Researcher: The target is an SCP2 domain-containing protein from Eubacteriales.

Target sequence: MPMKKERLYRAKLRFQRAVCSLVLTCLSRALRGLERCDSRVRGEMAQWPEGFCISMELPGGPALRLRHTKSKGLVPAGGPVHPDVAIRFKSVQDAFYLCTGRLGVAGAYAQHRFVLRGNVSSVMGFVRCVDIAEGYLFPRFWARRILKEVPFHEVPAVRVYLAVLLGK

Starting minibinder sequence: DSEVVETPNGMRGTYRLTDSNGNVYDVEMIAIPEDGDNVTLYFSYRGPEFDEEIRRQVLREFADFLERFRDYLERRRRQ

Here is the predicted structure of the unmutated complex.
């Protein structure tokens, strides 16, 4: 029955989008928290022009859109924006696997998982902030030892939990 | 093992990473200059289910690749 297979496929996509939305929200909360308590993150964000926008998008949604201002810091932008840094995933499945830490054995070297556009300096600043956020959540030595002893496929979810907690 | 090569239209990096369990991960990054100091970056990744340490290492290699690309753009502008 083609209609039942299509319904199952749509349900799978809705689930994958929901998980990606959760992970992207957790990332945004971590970045906001670190602006307040990490001098390196604060220093990078202070260099951004007023109203600096970041978007991370999946085909057909969801999207994370953030705006940085001096008065409010890094906050959700709400609606569509003209981003200074734009990250676009090739598919919902690619985004889901990246967000949950499950990158499958895929395709030729020419297969693109995501595309990033923006000013080089702005992209570098954003990448440095993300790298710092990951360093706080899972200290490299500790996280590697714990994650290898805990089922690996469950650990990316634990990382998401820690990002949410740091947002508090 | 890594190789970063300047091409006629940009820059290409290829990276082969190995975790402590012997798993091999292949990463490719392609940077294409746009108008001004803008860039379009393509990221490809091939490997088994990923290790958190490898994800972090890939992020650091990505940052290094961008730094090298900025130097490439500066050289291109002087021409």
């Amino acid at each position: 029955m083609p209609m039942k297979k299509e319904r199952l496929y749509r349900a799978k996509l809705r689930f994958q989008r929901a998980v990606c939305s959760l992970v992207l929200t957790c990332l945004s909360r971590a970045l906001r928290g670190l602006e307040r308590c990490d001098s390196r993150v604060r220093g990078e964000m202070a260099q951004w022009p007023e109203g600096f926008c970041i978007s991370m998008e999946l085909p057909g949604g969801p999207a994370l859109r953030l705006r940085h201002t001096k008065s409010k810091g890094l906050v959700p932008a709400g609606g569509p924006v003209h981003p200074d840094v734009a990250i676009r995933f090739k598919s919902v499945q690619d985004a889901f696997y990246l967000c949950t830490g499950r990158l499958g054995v895929a395709g030729a070297y020419a297969q693109h998982r995501f595309v990033l556009r923006g000013n080089v300096s702005s992209v570098m600043g954003f990448v440095r902030c993300v790298d710092i956020a990951e360093g706080y959540l899972f200290p490299r030595f500790w996280a590697r030892r714990i994650l290898k002893e805990v089922p690996f496929h469950e650990v990316p979810a634990v990382r998401v939990y820690l990002a949410v907690l740091l947002g508090k | 093992d890594s190789e970063v090569v300047e091409t006629p239209n940009g820059m290409r990096g290829t990276y082969r990473l190995t975790d402590s369990n012997g798993n091999v991960y292949d990463v490719e990054m392609i940077a294409i200059p746009e108008d001004g100091d803008n860039v379009t970056l393509y990221f490809s990744y091939r490997g088994p289910e990923f290790d958190e340490e490898i994800r972090r290492q890939v992020l650091r290699e990505f940052a290094d690749f961008l730094e090298r690309f900025r130097d490439y753009l500066e050289r291109r502008r002087r021409q």

Modeller: Every structure and outcome here is a computational prediction, and none comes from an assay.

Researcher: The first step makes Tyr42Leu in the binder's fourth strand, with Leu59Arg and Arg70Trp in its helix. Tyr42 rests against target His112 and Val115, Leu59 against target Asp131, and Arg70 against target Met124. What happens?

Modeller: The variant ranks lower than the start, which remains the reference, our best design so far. Leu42 keeps the same partners, Arg59 forms salt bridges with target Asp131 and Glu134, and Trp70 meets target Val120 and Ser121. These contacts don't explain the decline.

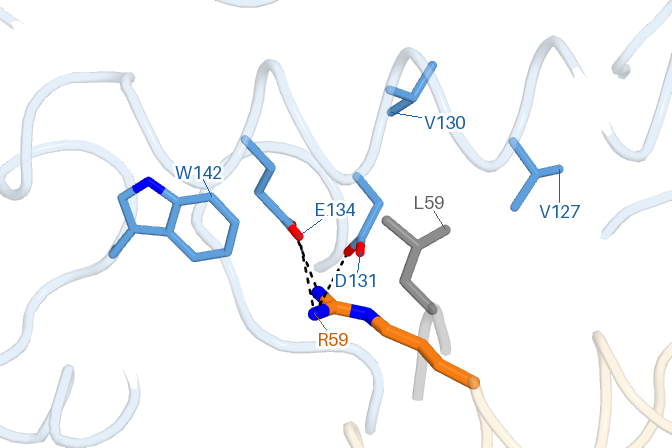
Leu59Arg, with the old side chain gray, the new one orange, and target residues including Asp131 and Glu134 blue. Throughout, dashed lines are the polar contacts of just the one model drawn; the description keeps to bonds found in a majority of the models.

Researcher: What about Leu66Phe? This helix leucine contacts target Val123, Met124 and Val127.

Modeller: It ranks about level, so the reference stays. Phenylalanine trades target Val127 for Val120, apparently an even exchange within one hydrophobic patch.

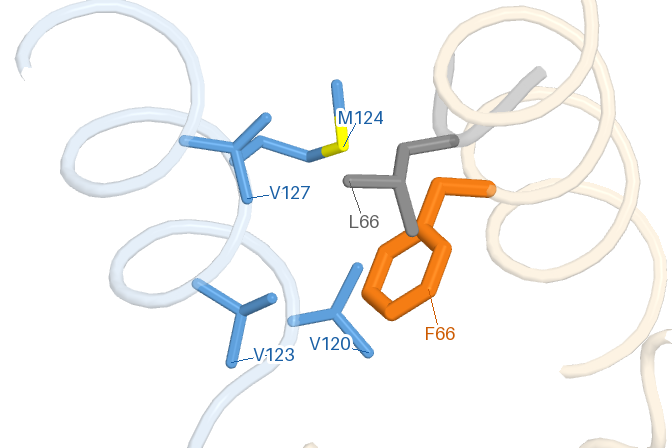
Leu66Phe beside target Val120, Val123, Met124 and Val127.

Researcher: And Arg55Ile with Arg70Gln, both in the helix? Arg55 grazes target Leu98, Thr100, Gly101 and Glu134, while Arg70 lies against target Met124.

Modeller: The pair is predicted to impair binding and is dropped. Ile55 finds no steady partner, while Gln70 touches target Val120 and hydrogen-bonds to Ser121. Losing either arginine could be responsible.

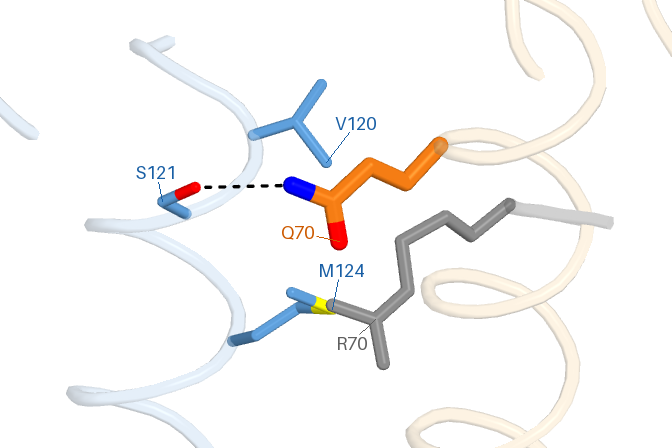
Arg70Gln with target Val120, Ser121 and Met124.

Researcher: Binder Asp37, in the loop before the fourth strand, shares a backbone hydrogen bond with target Val120. How does Asp37Thr fare?

Modeller: It comes out behind in the prediction, so aspartate stays. Threonine preserves that bond and adds one to target Asn119, leaving no evident reason for the loss.

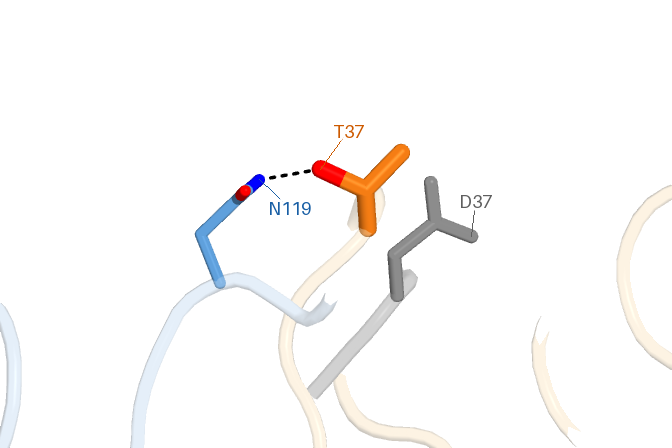
Asp37Thr next to target Asn119.

Researcher: Within that strand, Leu41 meets target Leu116 through both its side chain and a backbone hydrogen bond. What does Leu41Gln do?

Modeller: It is expected to reduce affinity and isn't kept. The backbone bond survives, but the packing disappears, probably because polar glutamine suits a leucine neighbour poorly. A new salt bridge from binder Arg56 to target Asp131 doesn't compensate.

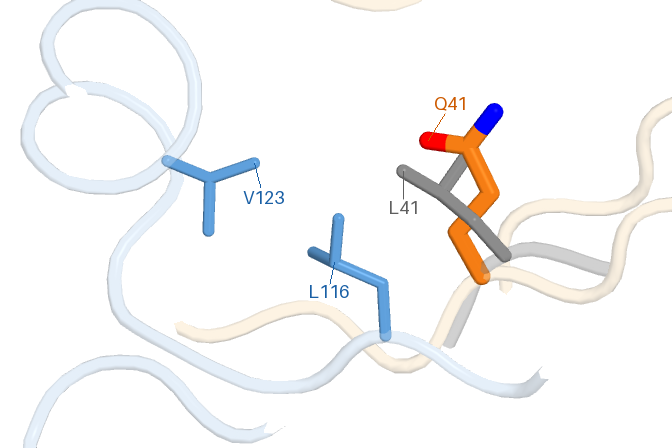
Leu41Gln with target Leu116 and Val123.

Researcher: And Val39Gln, in the same strand? The valine pairs its backbone with target Gly118 and nestles against Val120.

Modeller: That is a far poorer predicted binder, so valine stays. Gln39 retains those contacts and hydrogen-bonds to the backbone of target Val120, but binder Asp37 and Asn38 lose their hold. The longer, polar side chain seems to unsettle this end of the strand.

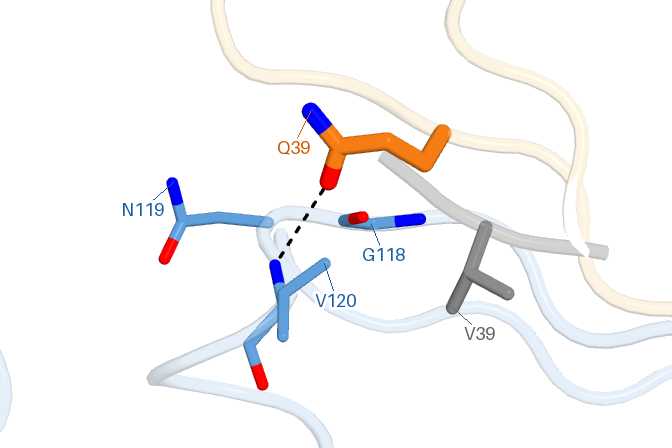
Val39Gln beside target Gly118, Asn119 and Val120.

Researcher: Next come Phe50Leu in a loop, and Glu52Val and Phe69His in the helix. Phe50 skims target Leu98, Gly101 and Arg102, Glu52 has no steady partner, and Phe69 leans on target Val120.

Modeller: Predicted binding is essentially unchanged, and the reference stands. The binder shifts, with Leu50 against target His112, Val52 brushing target Leu103, and His69 only just reaching target Val120. Gains and losses may cancel.

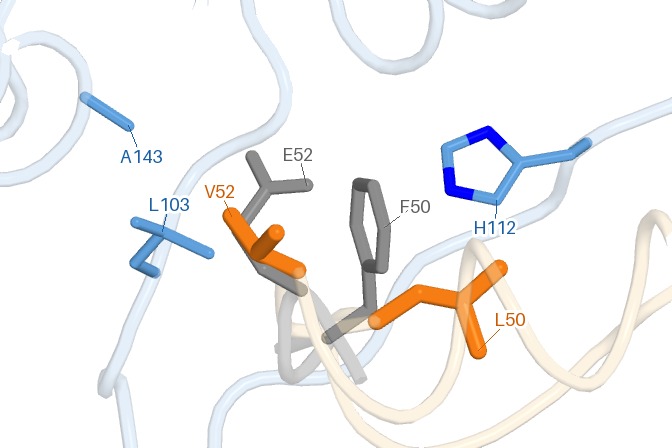
Glu52Val and Phe50Leu with target Leu103, His112 and Ala143, the old binder overlaid on the new pose.

Researcher: What about Arg55Val with Arg70Glu? Again, binder Arg55 has light contacts around target Gly101, and Arg70 meets target Met124.

Modeller: This ranks far lower and is discarded. The binder can't be placed reliably, so there are no contacts to interpret. The charge reversal might contribute, but it isn't tested alone.

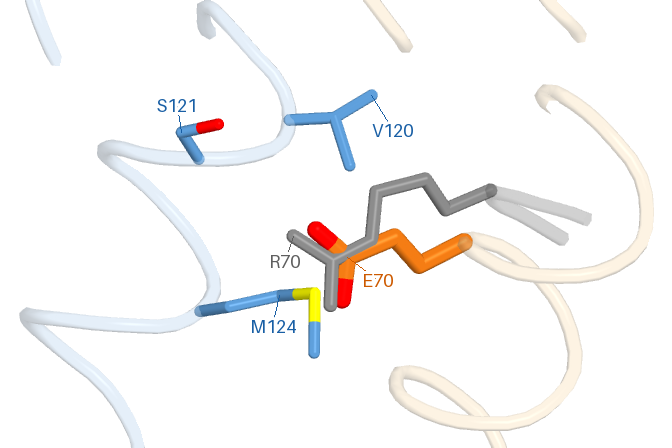
Arg70Glu with target Val120, Ser121 and Met124.

Researcher: The next step pairs Gly47Ser in the fourth strand with Arg60Met in the helix. Gly47 has a backbone bond to target Val105, and Arg60 a salt bridge to target Asp131.

Modeller: The pair is predicted to improve binding and becomes the reference. The binder repositions, so Ser47 pairs with target Ala110 and Met60 has no steady contact. Binder Arg55 takes over the salt bridge, despite approaching the like-charged target Arg102, which binder Phe50 now contacts. Binder Leu66 leaves target Val123, and binder Arg70 leaves target Met124. The benefit may come from the rearrangement, though neither mutation can be credited alone.

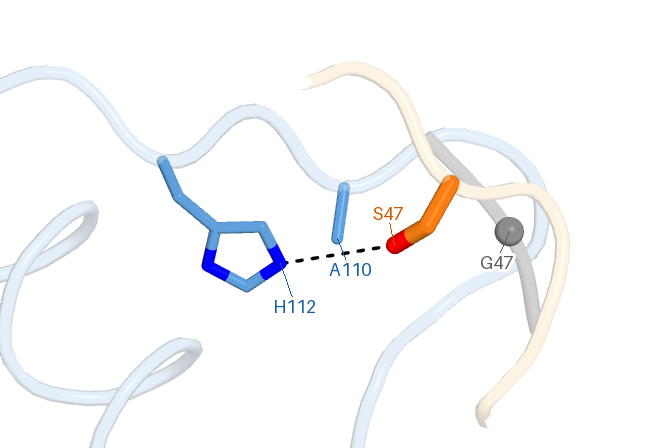
Gly47Ser beside target Ala110 and His112.

Researcher: Binder Leu66 now sits against target Val120 and Met124. How does Leu66Met compare?

Modeller: It comes out ahead in the prediction and is carried forward. Methionine keeps both partners, while binder Ser44 gains a hydrogen bond to target Gln111 and binder Pro48 reaches target Tyr109. A flexible hydrophobic side chain plausibly lets the interface settle more comfortably.

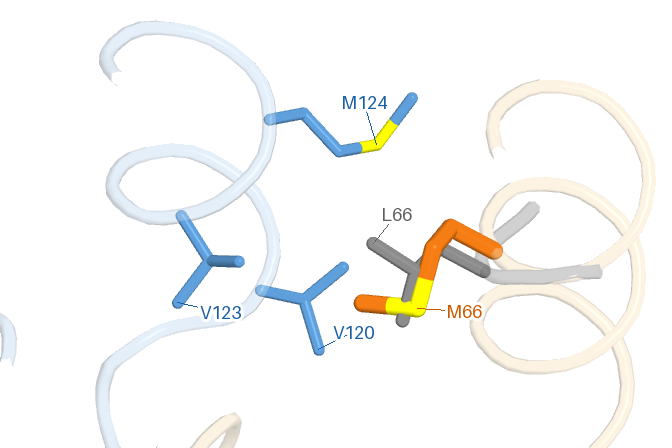
Leu66Met with target Val120, Val123 and Met124.

Researcher: Now take Val24Trp in the third strand, with Arg56Glu and Phe62Trp in the helix. Val24 brushes target Tyr109, Arg56 has no steady contact, and Phe62 lies against target Leu116 and Val127.

Modeller: The combination ranks lower and is set aside. Neither Trp24 nor Glu56 engages the target steadily, and Trp62 leaves target Leu116 to cover Val123, Met124 and Val127. Binder Ser44 and Arg46 also lose contacts. Tryptophan may be too bulky at 62, though the other mutations could matter.

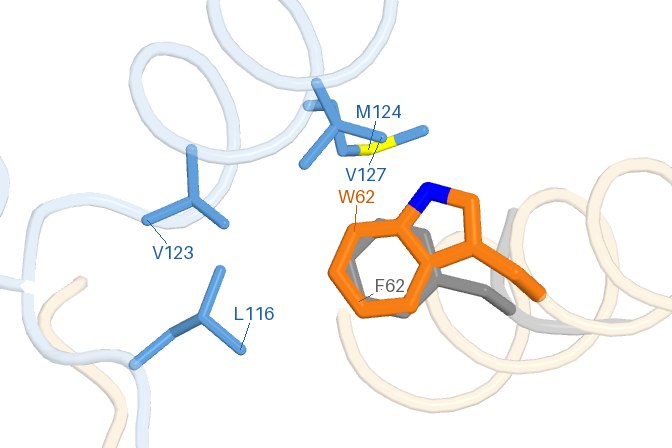
Phe62Trp among target Leu116, Val123, Met124 and Val127.

Researcher: What of Val39Tyr and Arg46Asn, both in the fourth strand? Val39 holds target Gly118 and Val120, while Arg46 contacts target Tyr109 and hydrogen-bonds to Gln111.

Modeller: They are expected to reduce affinity greatly, so neither is kept. Tyr39 spreads across target Gly118, Asn119, Val120 and Val123, and Asn46 has no steady partner. The pose shifts, and binder Asp37, Tyr45 and Ser47 lose their backbone bonds to the target. The large ring may pry the strands apart, but its effect isn't isolated.

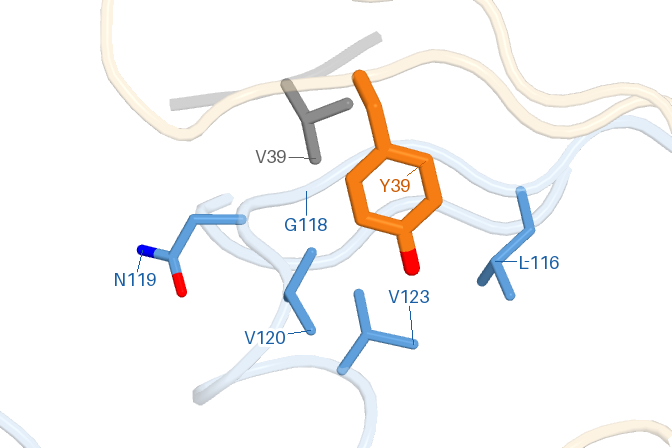
Val39Tyr beside target Gly118, Asn119, Val120 and Val123.

Researcher: Then come Tyr42Pro and Ser47Gly in the strand, with Ala63Phe in the helix. Tyr42 touches target Val115, Ser47 pairs with target Ala110, and Ala63 scarcely reaches target Met124.

Modeller: This is a better predicted binder and becomes the reference. Phe63 lies across target Met124, Val127 and Arg128, and binder Met66 gains target Val123. Gly47 keeps the backbone bond, Pro42 only grazes target Phe114 and Val115, and the contacts gained by binder Ser44 and Pro48 lapse. Aromatic packing against the target's helix is a plausible reason, although the three mutations share the result.

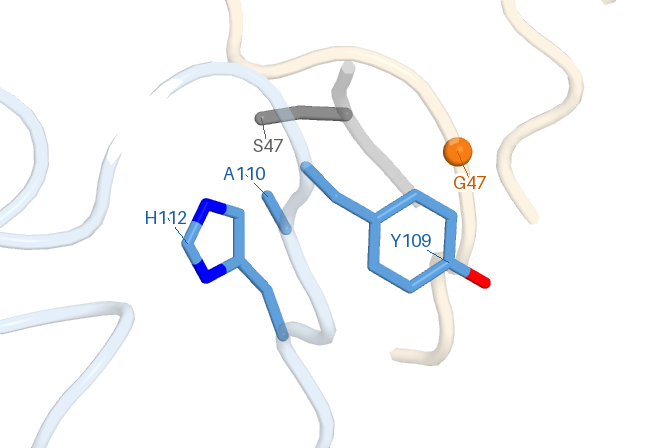
Ser47Gly with target Tyr109, Ala110 and His112.

Researcher: How about Arg46Tyr, Glu49Ile and Arg70Gln, in strand, loop and helix respectively? Arg46 now skims target Tyr109, Ala110 and Gln111, Glu49 rests on target Gly101, and Arg70 hydrogen-bonds to target Ser121.

Modeller: They come out far behind in the prediction and are dropped. Tyr46 and Ile49 lack steady contacts, and Gln70 meets target Val120. The binder moves, making new contacts with target Tyr109 and Arg117, but its Phe43 and Tyr45 unpair from target Phe114 and His112. That broken pairing probably outweighs the gains.

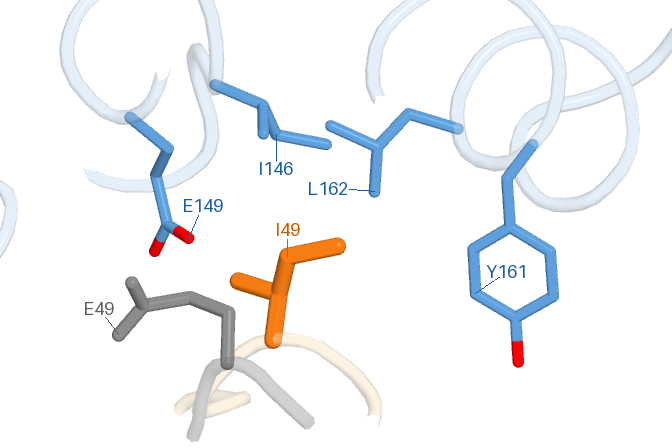
Glu49Ile with target Ile146, Glu149, Tyr161 and Leu162, the old binder overlaid on the new pose.

Researcher: And Asn38Tyr, Arg46Tyr and Gly47Tyr along the strand? Asn38 touches target Gly118 and bonds to the backbone of Asn119, Arg46 has those same light contacts, and Gly47 pairs with target Ala110.

Modeller: They are predicted to impair binding severely, so the reference holds. In a shifted pose, Tyr38 brushes target Arg117, Tyr46 meets target Tyr97 and Arg113, and Tyr47's backbone bonds to target Gln111 and Arg113. Binder Asp37 and Val39 lose their backbone bonds, suggesting that the original alignment cannot accommodate so much bulk.

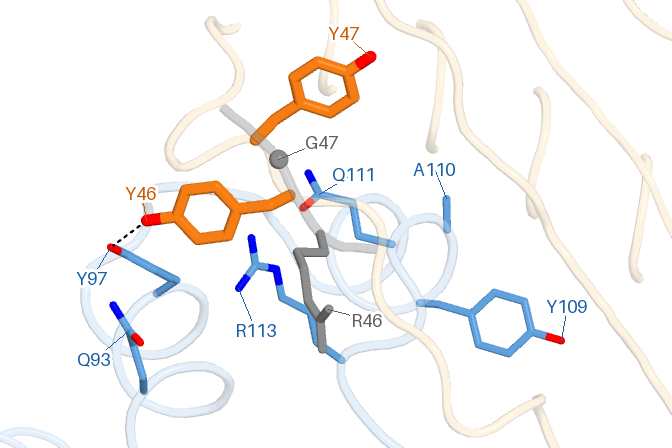
Arg46Tyr and Gly47Tyr among target residues including Tyr97, Gln111 and Arg113.

Researcher: What does Glu49Gly do alone, removing the loop side chain that rests on target Gly101?

Modeller: It ranks about the same and isn't adopted. Gly49 only brushes target Ala110, so the glutamate's contact seems to contribute little.

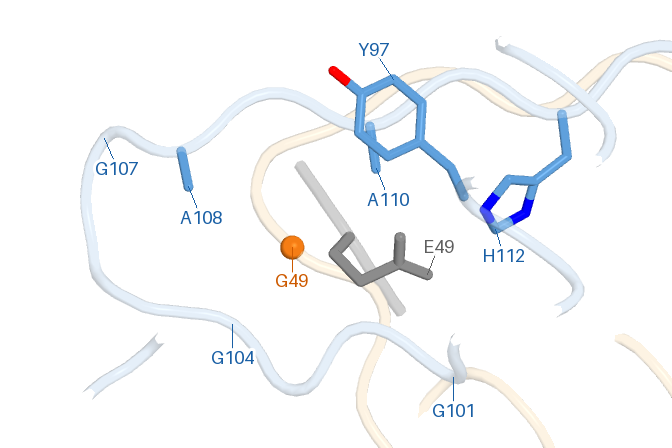
Glu49Gly with target residues including Gly101 and Ala110.

Researcher: Consider Asp37Asn, Val39Leu and Arg70Lys, in loop, strand and helix. The old residues hydrogen-bond to target Val120, Gly118 and Ser121 respectively, and Val39 also presses against target Val120.

Modeller: The variant ranks far lower and isn't kept. All three replacements make only glancing contacts as the binder shifts. It gains contacts with target Tyr109 and Arg117, but its Leu41 and Phe43 lose their packing against target Leu116 and Phe114. Even conservative mutations, taken together, appear able to dislodge the strand.

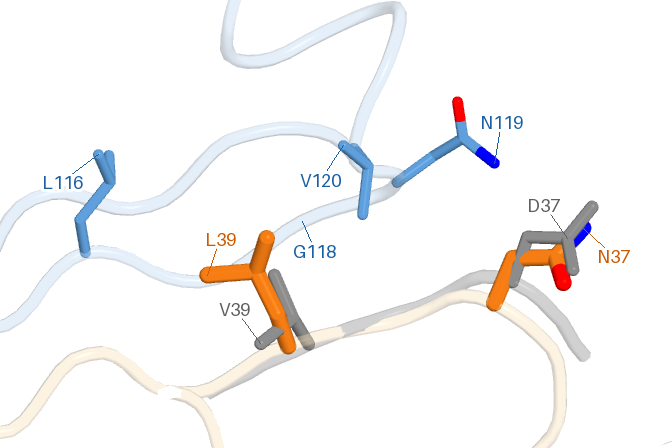
Val39Leu and Asp37Asn beside target Leu116, Gly118, Asn119 and Val120.

Researcher: Which design ranks highest overall?

Modeller: The one carrying Tyr42Pro, Arg60Met, Ala63Phe and Leu66Met, with glycine restored at 47. It is a far better predicted binder than the start, and its interface is modelled with confidence.

Final sequence: DSEVVETPNGMRGTYRLTDSNGNVYDVEMIAIPEDGDNVTLPFSYRGPEFDEEIRRQVLMEFFDFMERFRDYLERRRRQ

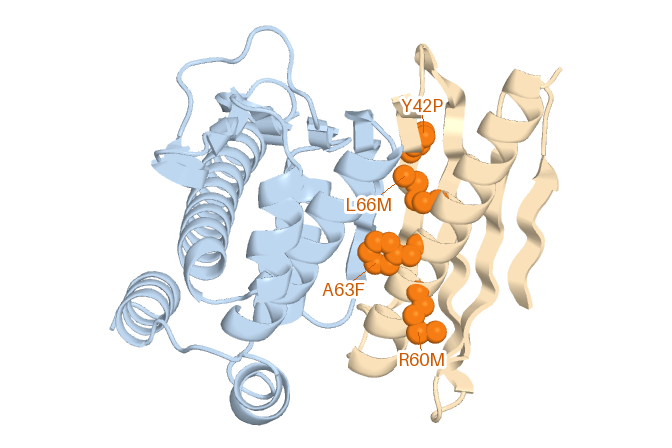
The whole final complex, with the target pale blue, the binder pale orange, and side chains that differ from the start as orange spheres.

Researcher: So what does this target want from a binder?

Modeller: The predictions favor a strand that pairs along target Ala110 to Val120, using the backbones of binder positions 37, 39, 41, 43, 45 and 47. Single mutations support aspartate at 37, hydrophobic leucine at 41 and especially compact valine at 39. Aromatic Phe43 and Tyr45 add packing, and glycine or serine maintains the pairing at 47.

They also favor a hydrophobic helix face over target Leu116, Val120, Val123, Met124 and Val127, supplied by binder Phe62, Phe63, Met66 and Phe69. Flexible methionine at 66 has the most direct support. Nearby, binder Arg55 and Arg56 complement target Asp131, and binder Arg70 bonds to target Ser121. Every variant replacing Arg70 ranks lower, though always alongside other mutations.

Binder loop positions 49 and 50 look more forgiving. What the predictions disfavor is a longer side chain at 39, a polar one at 41, and combinations that gain scattered contacts at the cost of strand pairing.